The binder covers a patch of β-strand on 7,8-dihydroneopterin aldolase from Chitinophagaceae, together with the flank of a nearby helix. The binder is a nanobody (VHH), numbered sequentially rather than by an antibody scheme. All structures and binding effects described here are inferred by computation, not observed.

Target sequence: MFSIELKNLRFFSAHGIYEEERVLGNLYCVNCTVAFPEPEGIIERIEDTVNYQRIFEIIRDRMNNPTPLLETVCMNIGKDIQESFPQLKSIRLSIEKEHPPVEGFEGVFCVTWNKEYQ

Starting nanobody: QVQLQESGGGLVQAGGSLRLSCATSTHLSSLKLVAWFRQAPGKEREFVAVLDWSTGATDYANSVKNRFTISRDNAKNTVYLQMNSLKPEDTAVYYCAAAENYTVINSAGSYDNWGQGTQVTVSS

Predicted starting complex, target first:
Amino acid sequence: MFSIELKNLRFFSAHGIYEEERVLGNLYCVNCTVAFPEPEGIIERIEDTVNYQRIFEIIRDRMNNPTPLLETVCMNIGKDIQESFPQLKSIRLSIEKEHPPVEGFEGVFCVTWNKEYQ
Amino acid sequence: QVQLQESGGGLVQAGGSLRLSCATSTHLSSLKLVAWFRQAPGKEREFVAVLDWSTGATDYANSVKNRFTISRDNAKNTVYLQMNSLKPEDTAVYYCAAAENYTVINSAGSYDNWGQGTQVTVSS
């Protein structure tokens, strides 16, 4: 079983339910982990593994599309990744909003999506 | 095409300050992100700081947070990197980069437009 991780992908994105969030945007941090079975033989070619560049492009495109709910963004990213790599056994995805627009809230808001396949 | 030209590099003693400038082309309204990266000899380009041109939002690498400040002057079509409390580890060629679309902000591969770089050397 292999895991491939894309860590600390930071975006300025305009997600959120409030108009102010869609105009001003926010800073987001995305982490993604995918797992897939070992193929027969030693991996020597990019087509024998999960291409992390394609996973990155999926994440970038969804983060670049303003969406009211981070749960929706997670589900759409997960769907697109699974469709591109049906051999995946699991996807773990987190999207962290660095500056939630809640007075007095100094922490971060994070949505984590986990999916197992089979 | 966006044109980028860095200036302001040089030699400075540890603890000192420098201000880098990145002059951008007259097509600034198409920019979304302007960032600084740096590359030490034998290492890969490393994210330093980024500015969202439309909102003014910023982000920094942890290694430079609270020492470096990215800013802009819209009238001069220029982005600045103020570097304070410089350390020998900050020695690198500093590159200005720009993206015309929103993308991951802390990856060199996200930027389509690059300057030639300016050398910063911090002596101990």
């Amino acid at each position: 079983m292999f895991s491939i991780e894309l860590k600390n992908l930071r975006f300025f994105s305009a997600h959120g339910i409030y108009e102010e969030e869609r105009v001003l945007g926010n800073l987001y941090c995305v982490n993604c982990t995918v797992a897939f079975p070992e193929p027969e033989g030693i991996i020597e070619r990019i087509e024998d593994t999960v291409n992390y560049q394609r996973i990155f492009e999926i994440i970038r495109d969804r983060m670049n599309n303003p969406t009211p709910l981070l749960e929706t963004v997670c589900m759409n990213i997960g769907k697109d990744i699974q469709e591109s790599f049906p051999q995946l056994k699991s996807i773990r995805l987190s999207i962290e909003k660095e500056h939630p627009p809640v007075e007095g809230f100094e922490g971060v808001f994070c949505v984590t999506w986990n999916k197992e396949y089979q | 095409q966006v044109q980028l030209q860095e200036s302001g590099g040089g030699l400075v003693q540890a603890g000192g300050s420098l201000r880098l400038s990145c002059a951008t082309s007259t097509h600034l309204s198409s920019l979304k992100l302007v960032a600084w990266f740096r590359q030490a000899p034998g290492k890969e380009r490393e994210f330093v700081a980024v500015l969202d041109w439309s909102t003014g939002a910023t982000d920094y690498a942890n290694s430079v947070k609270n020492r470096f400040t990215i800013s802009r002057d819209n009238a001069k079509n220029t982005v600045y990197l103020q570097m304070n409390s410089l350390k020998p580890e900050d020695t690198a060629v500093y590159y200005c980069a720009a993206a015309e679309n929103y993308t991951v902000i802390n990856s060199a591969g996200s930027y389509d437009n690059w300057g030639q770089g300016t050398q910063v050397t911090v002596s101990s």

At the start, binder L33 in CDR1 and V50, D52, A57 and D59 in CDR2 gather around target F12. In CDR3, binder V104, I105 and N106 run along target N8 through F12, while binder Y102 reaches target N64 on the helix. Each round mutates the current lead, the best design up to that point.

Round 1 makes V104A in CDR3, where valine rests against target L9, F11 and F56. The mutation is expected to enhance affinity, and the variant becomes the current lead. Alanine keeps F11 and F56 and gives up L9. A smaller side chain may let the loop sit more comfortably between strand and helix.

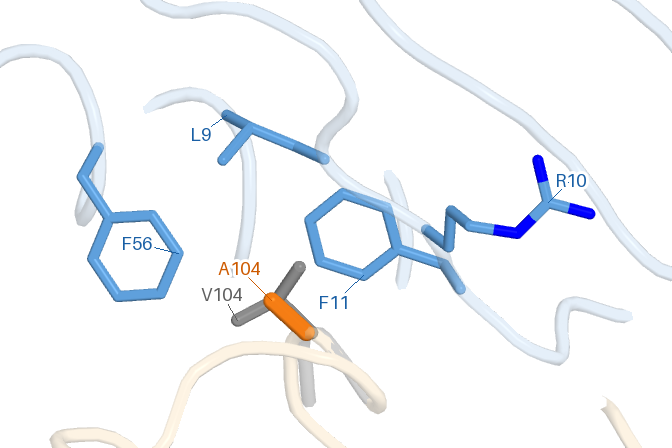
V104A beside target L9, R10, F11 and F56, with the old side chain gray, the new one orange and target residues blue. In every panel, a dashed line is a polar contact in that particular model; only those that persist from model to model count as bonds in the text.

Round 2 pairs D59G with N106M. Binder D59 forms a salt bridge with target R10 and touches F12 and L27, while binder N106 lies against R10 and hydrogen-bonds to the backbone of target N8 and R10. The pair is expected to reduce affinity sharply and is dropped. No reliable pose emerges. Losing both polar anchors around R10 is a plausible cause, though their effects cannot be separated.

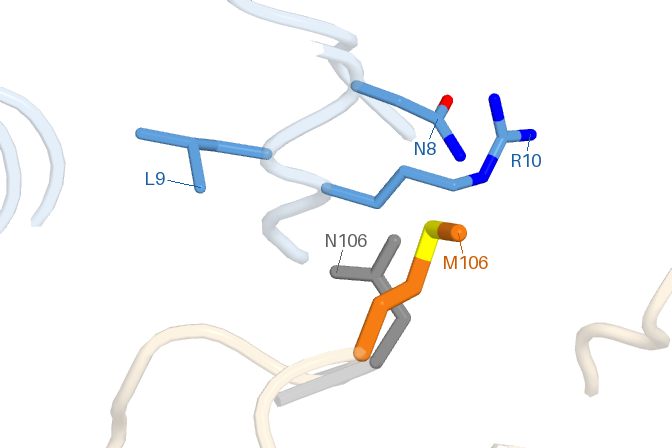
N106M, laid onto the earlier design's pose, near target N8, L9 and R10.

Round 3 changes two CDR2 residues that lean on target F12, through V50S and A57L. Together they are expected to enhance affinity, and both are carried forward. Serine only grazes F12, while leucine spans target F12, G25 and N26. Binder T55 also gains contact with target L24, and binder D59 now packs against R10. The broader footprint may explain the gain, but neither mutation is tested alone.

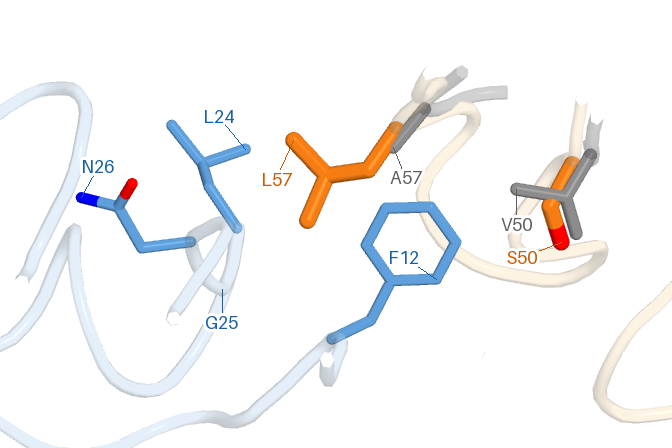
A57L and V50S with target F12, L24, G25 and N26.

In round 4, S107L replaces a CDR3 serine that has no lasting contact with the target. Enhanced affinity is expected, so the mutation joins the current lead. The leucine settles against target F56, probably burying more of that aromatic ring.

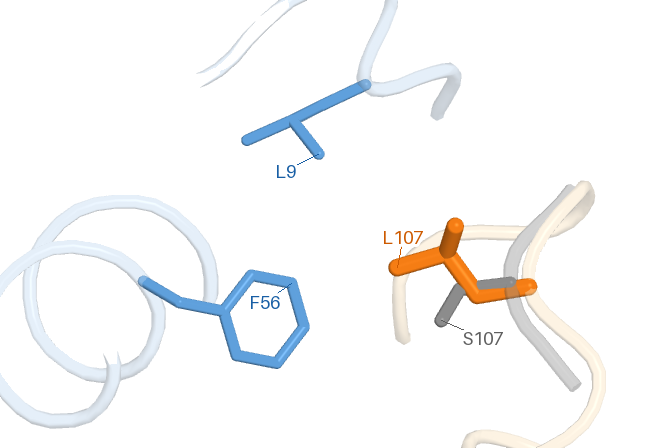
S107L near target L9 and F56.

Round 5 tries I105M. The isoleucine contacts target R10, F11 and F12 and shares a backbone-to-backbone hydrogen bond with R10. This mutation is expected to reduce affinity greatly, and isoleucine stays. Methionine keeps those interactions and adds target L27, but binder L57 loses target G25 and binder T103 loses its contact with target R60. The longer, more flexible chain may disturb the seating of both loops.

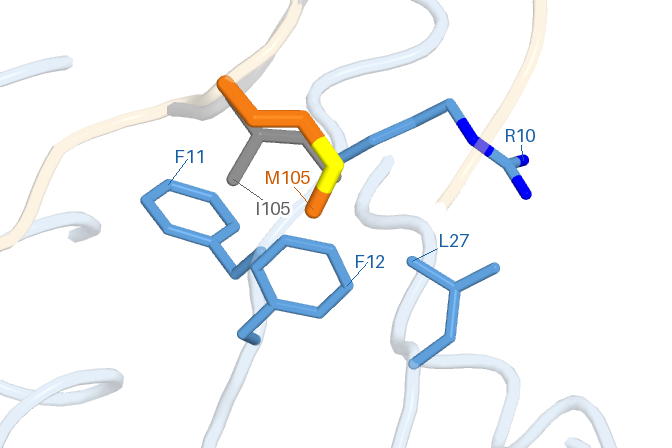
I105M among target R10, F11, F12 and L27.

Round 6 introduces S50F where the CDR2 serine just brushes target F12. A large reduction in affinity is expected, and the mutation is set aside. The complex cannot be modelled with confidence. An aromatic ring probably needs more room than this position offers.

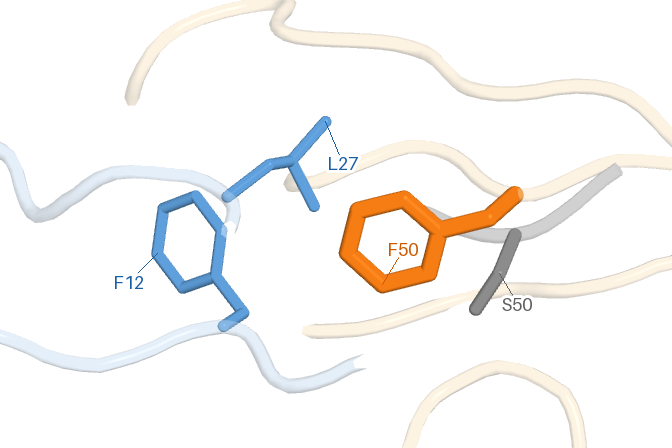
S50F with target F12 and L27.

Round 7 combines Y102L and N106S in CDR3. The tyrosine's backbone hydrogen-bonds to target N64, and the asparagine bonds to the backbone of target N8 and R10. The combination is expected to reduce affinity markedly and is not kept. Leucine retains the N64 bond and touches N64 and target F12, but serine loses the strand bonds and hardly reaches N8. Packing of binder D59 on R10 and binder T103 on target R60 also lapses. Serine may be too short, although the leucine could share the blame.

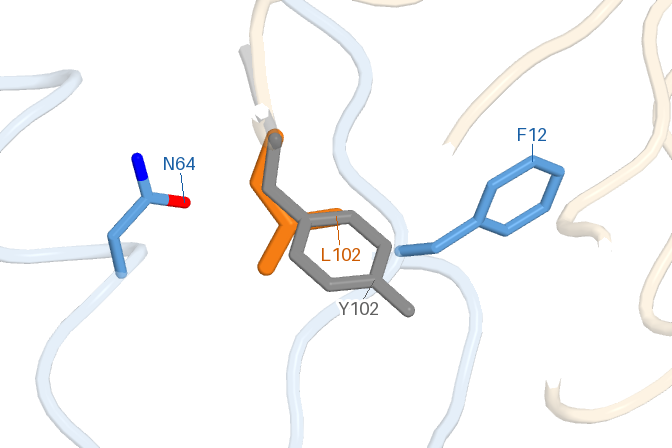
Y102L beside target F12 and N64.

Round 8 applies I105S and N106S to the neighbors that pack along the target strand and hydrogen-bond to its backbone. These are expected to reduce affinity severely, leaving the current lead unchanged. There is no dependable pose to inspect, but two serines likely offer too little nonpolar surface and reach.

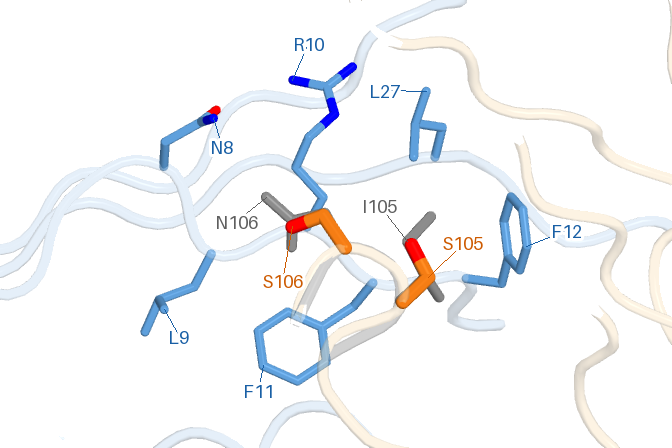
I105S and N106S, laid onto the earlier design's pose, along target N8 through F12 and L27.

Round 9 makes L51V at a CDR2 position in only faint contact with target F12. Affinity is expected to stay about the same, and leucine is retained. Valine is just as peripheral, which suggests this side chain contributes little to the interface.

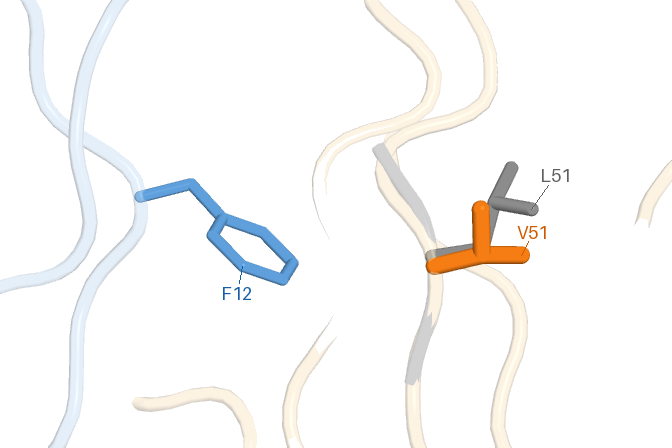
L51V near target F12.

In round 10, T103Q replaces the CDR3 threonine lying against target R60. The mutation is expected to reduce affinity and is discarded. Glutamine merely skims target R10, F11 and R60, so its longer, mobile side chain seems to trade a settled contact for glancing ones.

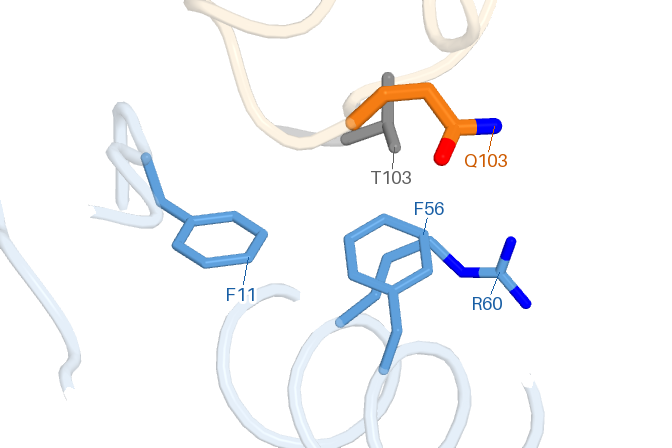
T103Q with target F11, F56 and R60.

Round 11 tests S50I, again at the serine on the fringe of target F12. Affinity is expected to fall steeply, so serine remains. Isoleucine does pack against F12, but binder D59 stops packing on target R10 and binder T103 leaves target R60. Read alongside S50F, this suggests that bulk here interferes with the fit of the surrounding residues.

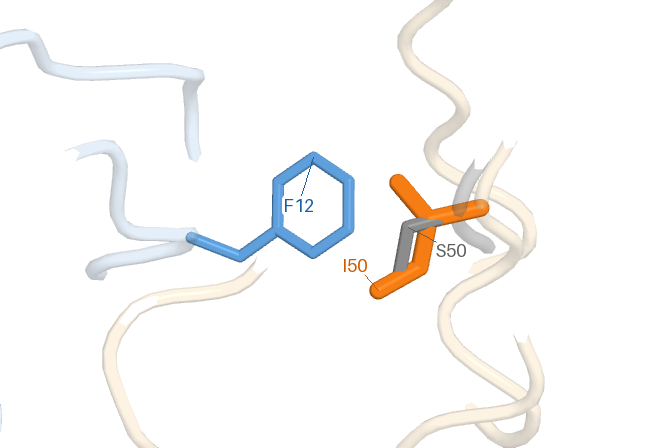
S50I beside target F12.

Round 12 puts A104H at the alanine tucked against target F11 and F56. It is expected to reduce affinity substantially and is rejected. No trustworthy pose is found. A polar ring is probably too large for a nonpolar niche where alanine already fares better than valine.

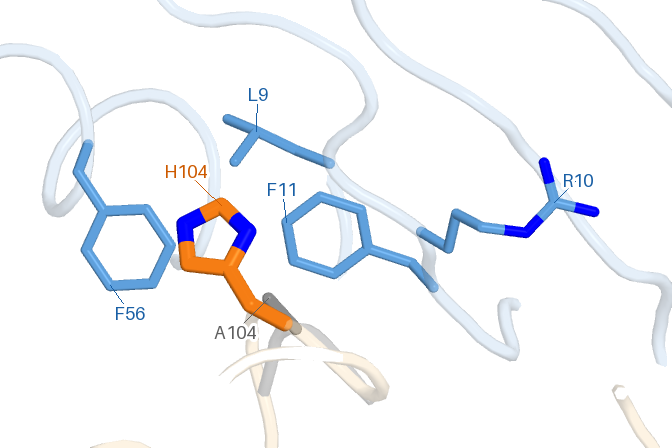
A104H, laid onto the earlier design's pose, among target L9, R10, F11 and F56.

Round 13 tries T58L in CDR2, where threonine lightly brushes target F12 and L27. Little change in affinity is expected, and the current lead stands. Leucine makes the same marginal contacts, so its extra nonpolar surface apparently goes unused.

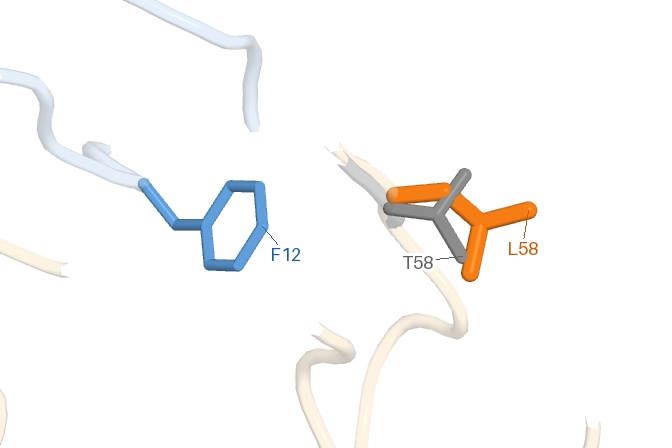
T58L near target F12.

Round 14 makes D52Y at a CDR2 aspartate that rests on target F12. This is expected to reduce affinity, and aspartate is kept. Tyrosine still contacts F12, but CDR3 rearranges. Binder Y102 exchanges its bond to target N64 for contact with target F11 and hydrogen bonds to S13 and the F12 backbone, while binder T103 loses target R60. The larger ring may crowd the space around F12.

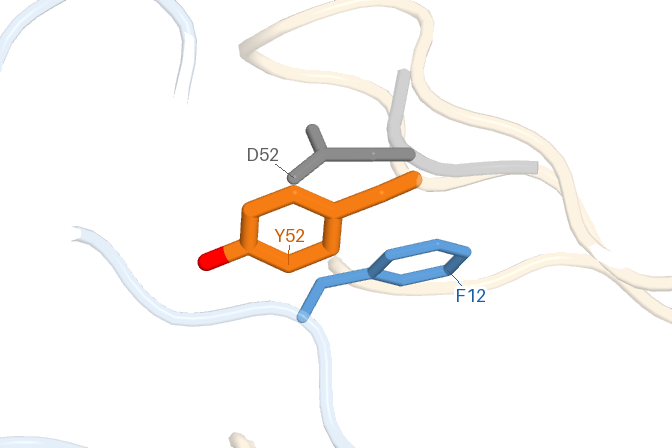
D52Y beside target F12.

Round 15 joins D52S, at that same F12 contact, with A104Y, at the alanine against target F11 and F56. The pair is expected to reduce affinity greatly, and neither is adopted. Serine still touches F12 and tyrosine meets target L9, R10, F11 and F56, but the pose shifts. Binder K32 reaches F12 and binder S54 engages target L24, while binder L57 loses target F12, G25 and N26. Tyrosine plausibly wedges the nanobody out of place, though D52S may contribute.

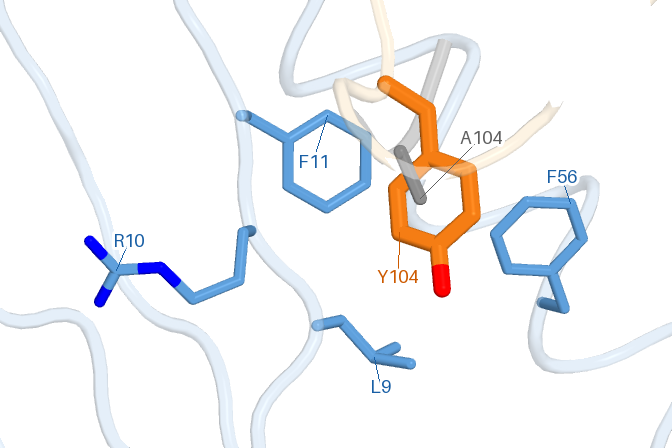
A104Y among target L9, R10, F11 and F56.

Round 16 shortens the threonine that contacts target R60, through T103A. Reduced affinity is expected, and threonine stays. Alanine also touches R60, so the contacts alone do not explain the loss. With glutamine also disfavored, threonine's compact, branched shape may simply fit better.

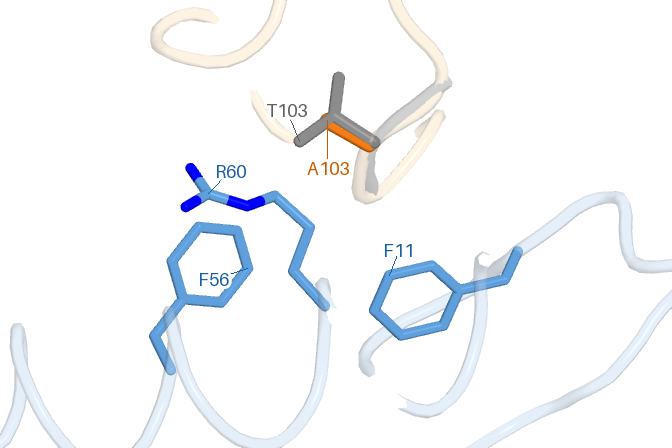
T103A with target F11, F56 and R60.

Round 17 brings L33Y to the CDR1 leucine lying on target F12. It is expected to leave affinity roughly unchanged and is not carried forward. Tyrosine keeps F12, binder I105 loses target F11, and binder Y102 and T103 change contacts just as they do with D52Y. That rearrangement alone is therefore unlikely to account for the D52Y penalty.

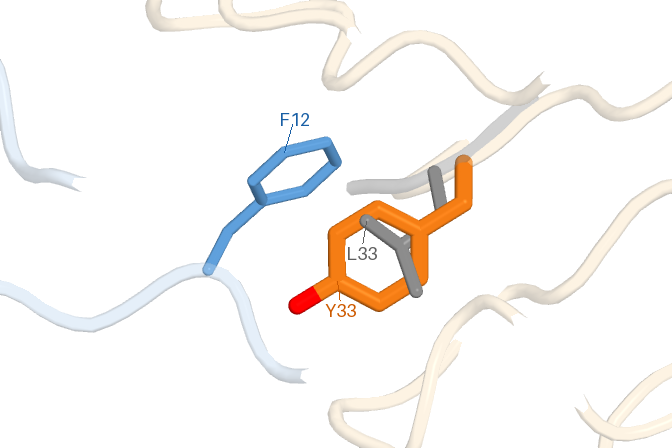
L33Y beside target F12.

Round 18 combines Y102N, at the backbone link to target N64, with N106Q, at the hydrogen bonds to target N8 and R10. These mutations are expected to reduce affinity sharply and are left out. Glutamine preserves the strand interactions, and the new asparagine keeps the backbone link while adding bonds to N64 and the target F12 backbone. Only the contact of binder T103 with target R60 disappears, a loss tolerated with L33Y, so the contacts leave this large drop unexplained.

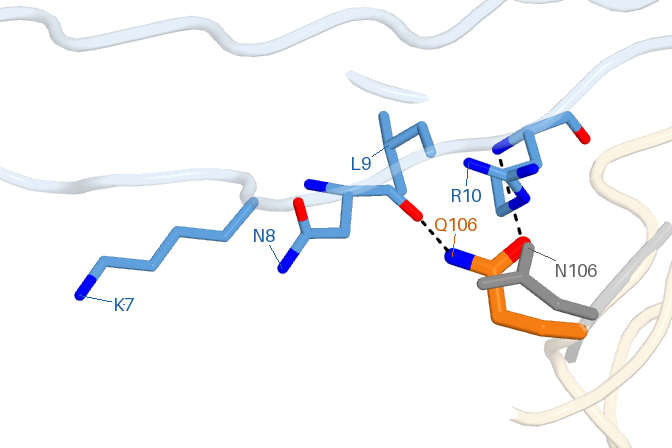
N106Q along target K7, N8, L9 and R10.

The best design overall carries V50S, A57L, V104A and S107L. Its interface is modelled with confidence, and its predicted affinity is far better than that of the starting nanobody.

Final nanobody: QVQLQESGGGLVQAGGSLRLSCATSTHLSSLKLVAWFRQAPGKEREFVASLDWSTGLTDYANSVKNRFTISRDNAKNTVYLQMNSLKPEDTAVYYCAAAENYTAINLAGSYDNWGQGTQVTVSS

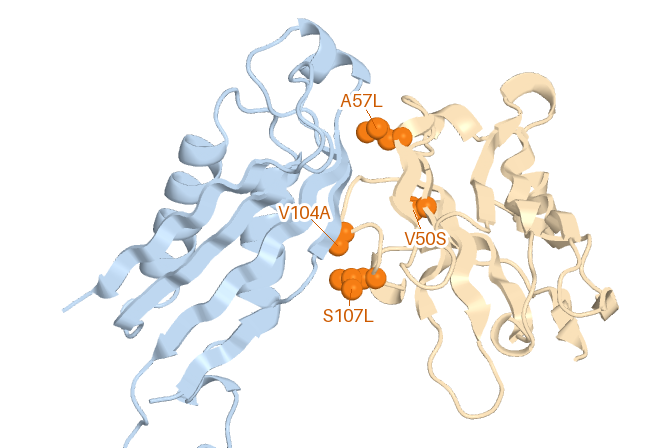
The final complex, with the target pale blue, the binder pale orange and side chains that differ from the start as orange spheres.

The predictions favor a binder that grips the target strand around R10 and surrounds F12. On the strand, they favor branched, nonpolar I105 with its backbone hydrogen bond, the short amide of N106, and acidic D59 opposite target R10, although positions 59 and 106 are only ever mutated in pairs. Binder L33, D52 and L57 enclose F12, with L57 extending to target G25 and N26. Toward the helix, the preference is for alanine at 104 and leucine at 107 against target F56, threonine at 103 against target R60, and the backbone of Y102 at target N64. Binder positions 33, 51 and 58 tolerate the substitutions tried, without gain. The predictions disfavor bulk at 50, 52 and 104, methionine at 105, and every tested pair that replaces N106, even when the variant makes additional contacts.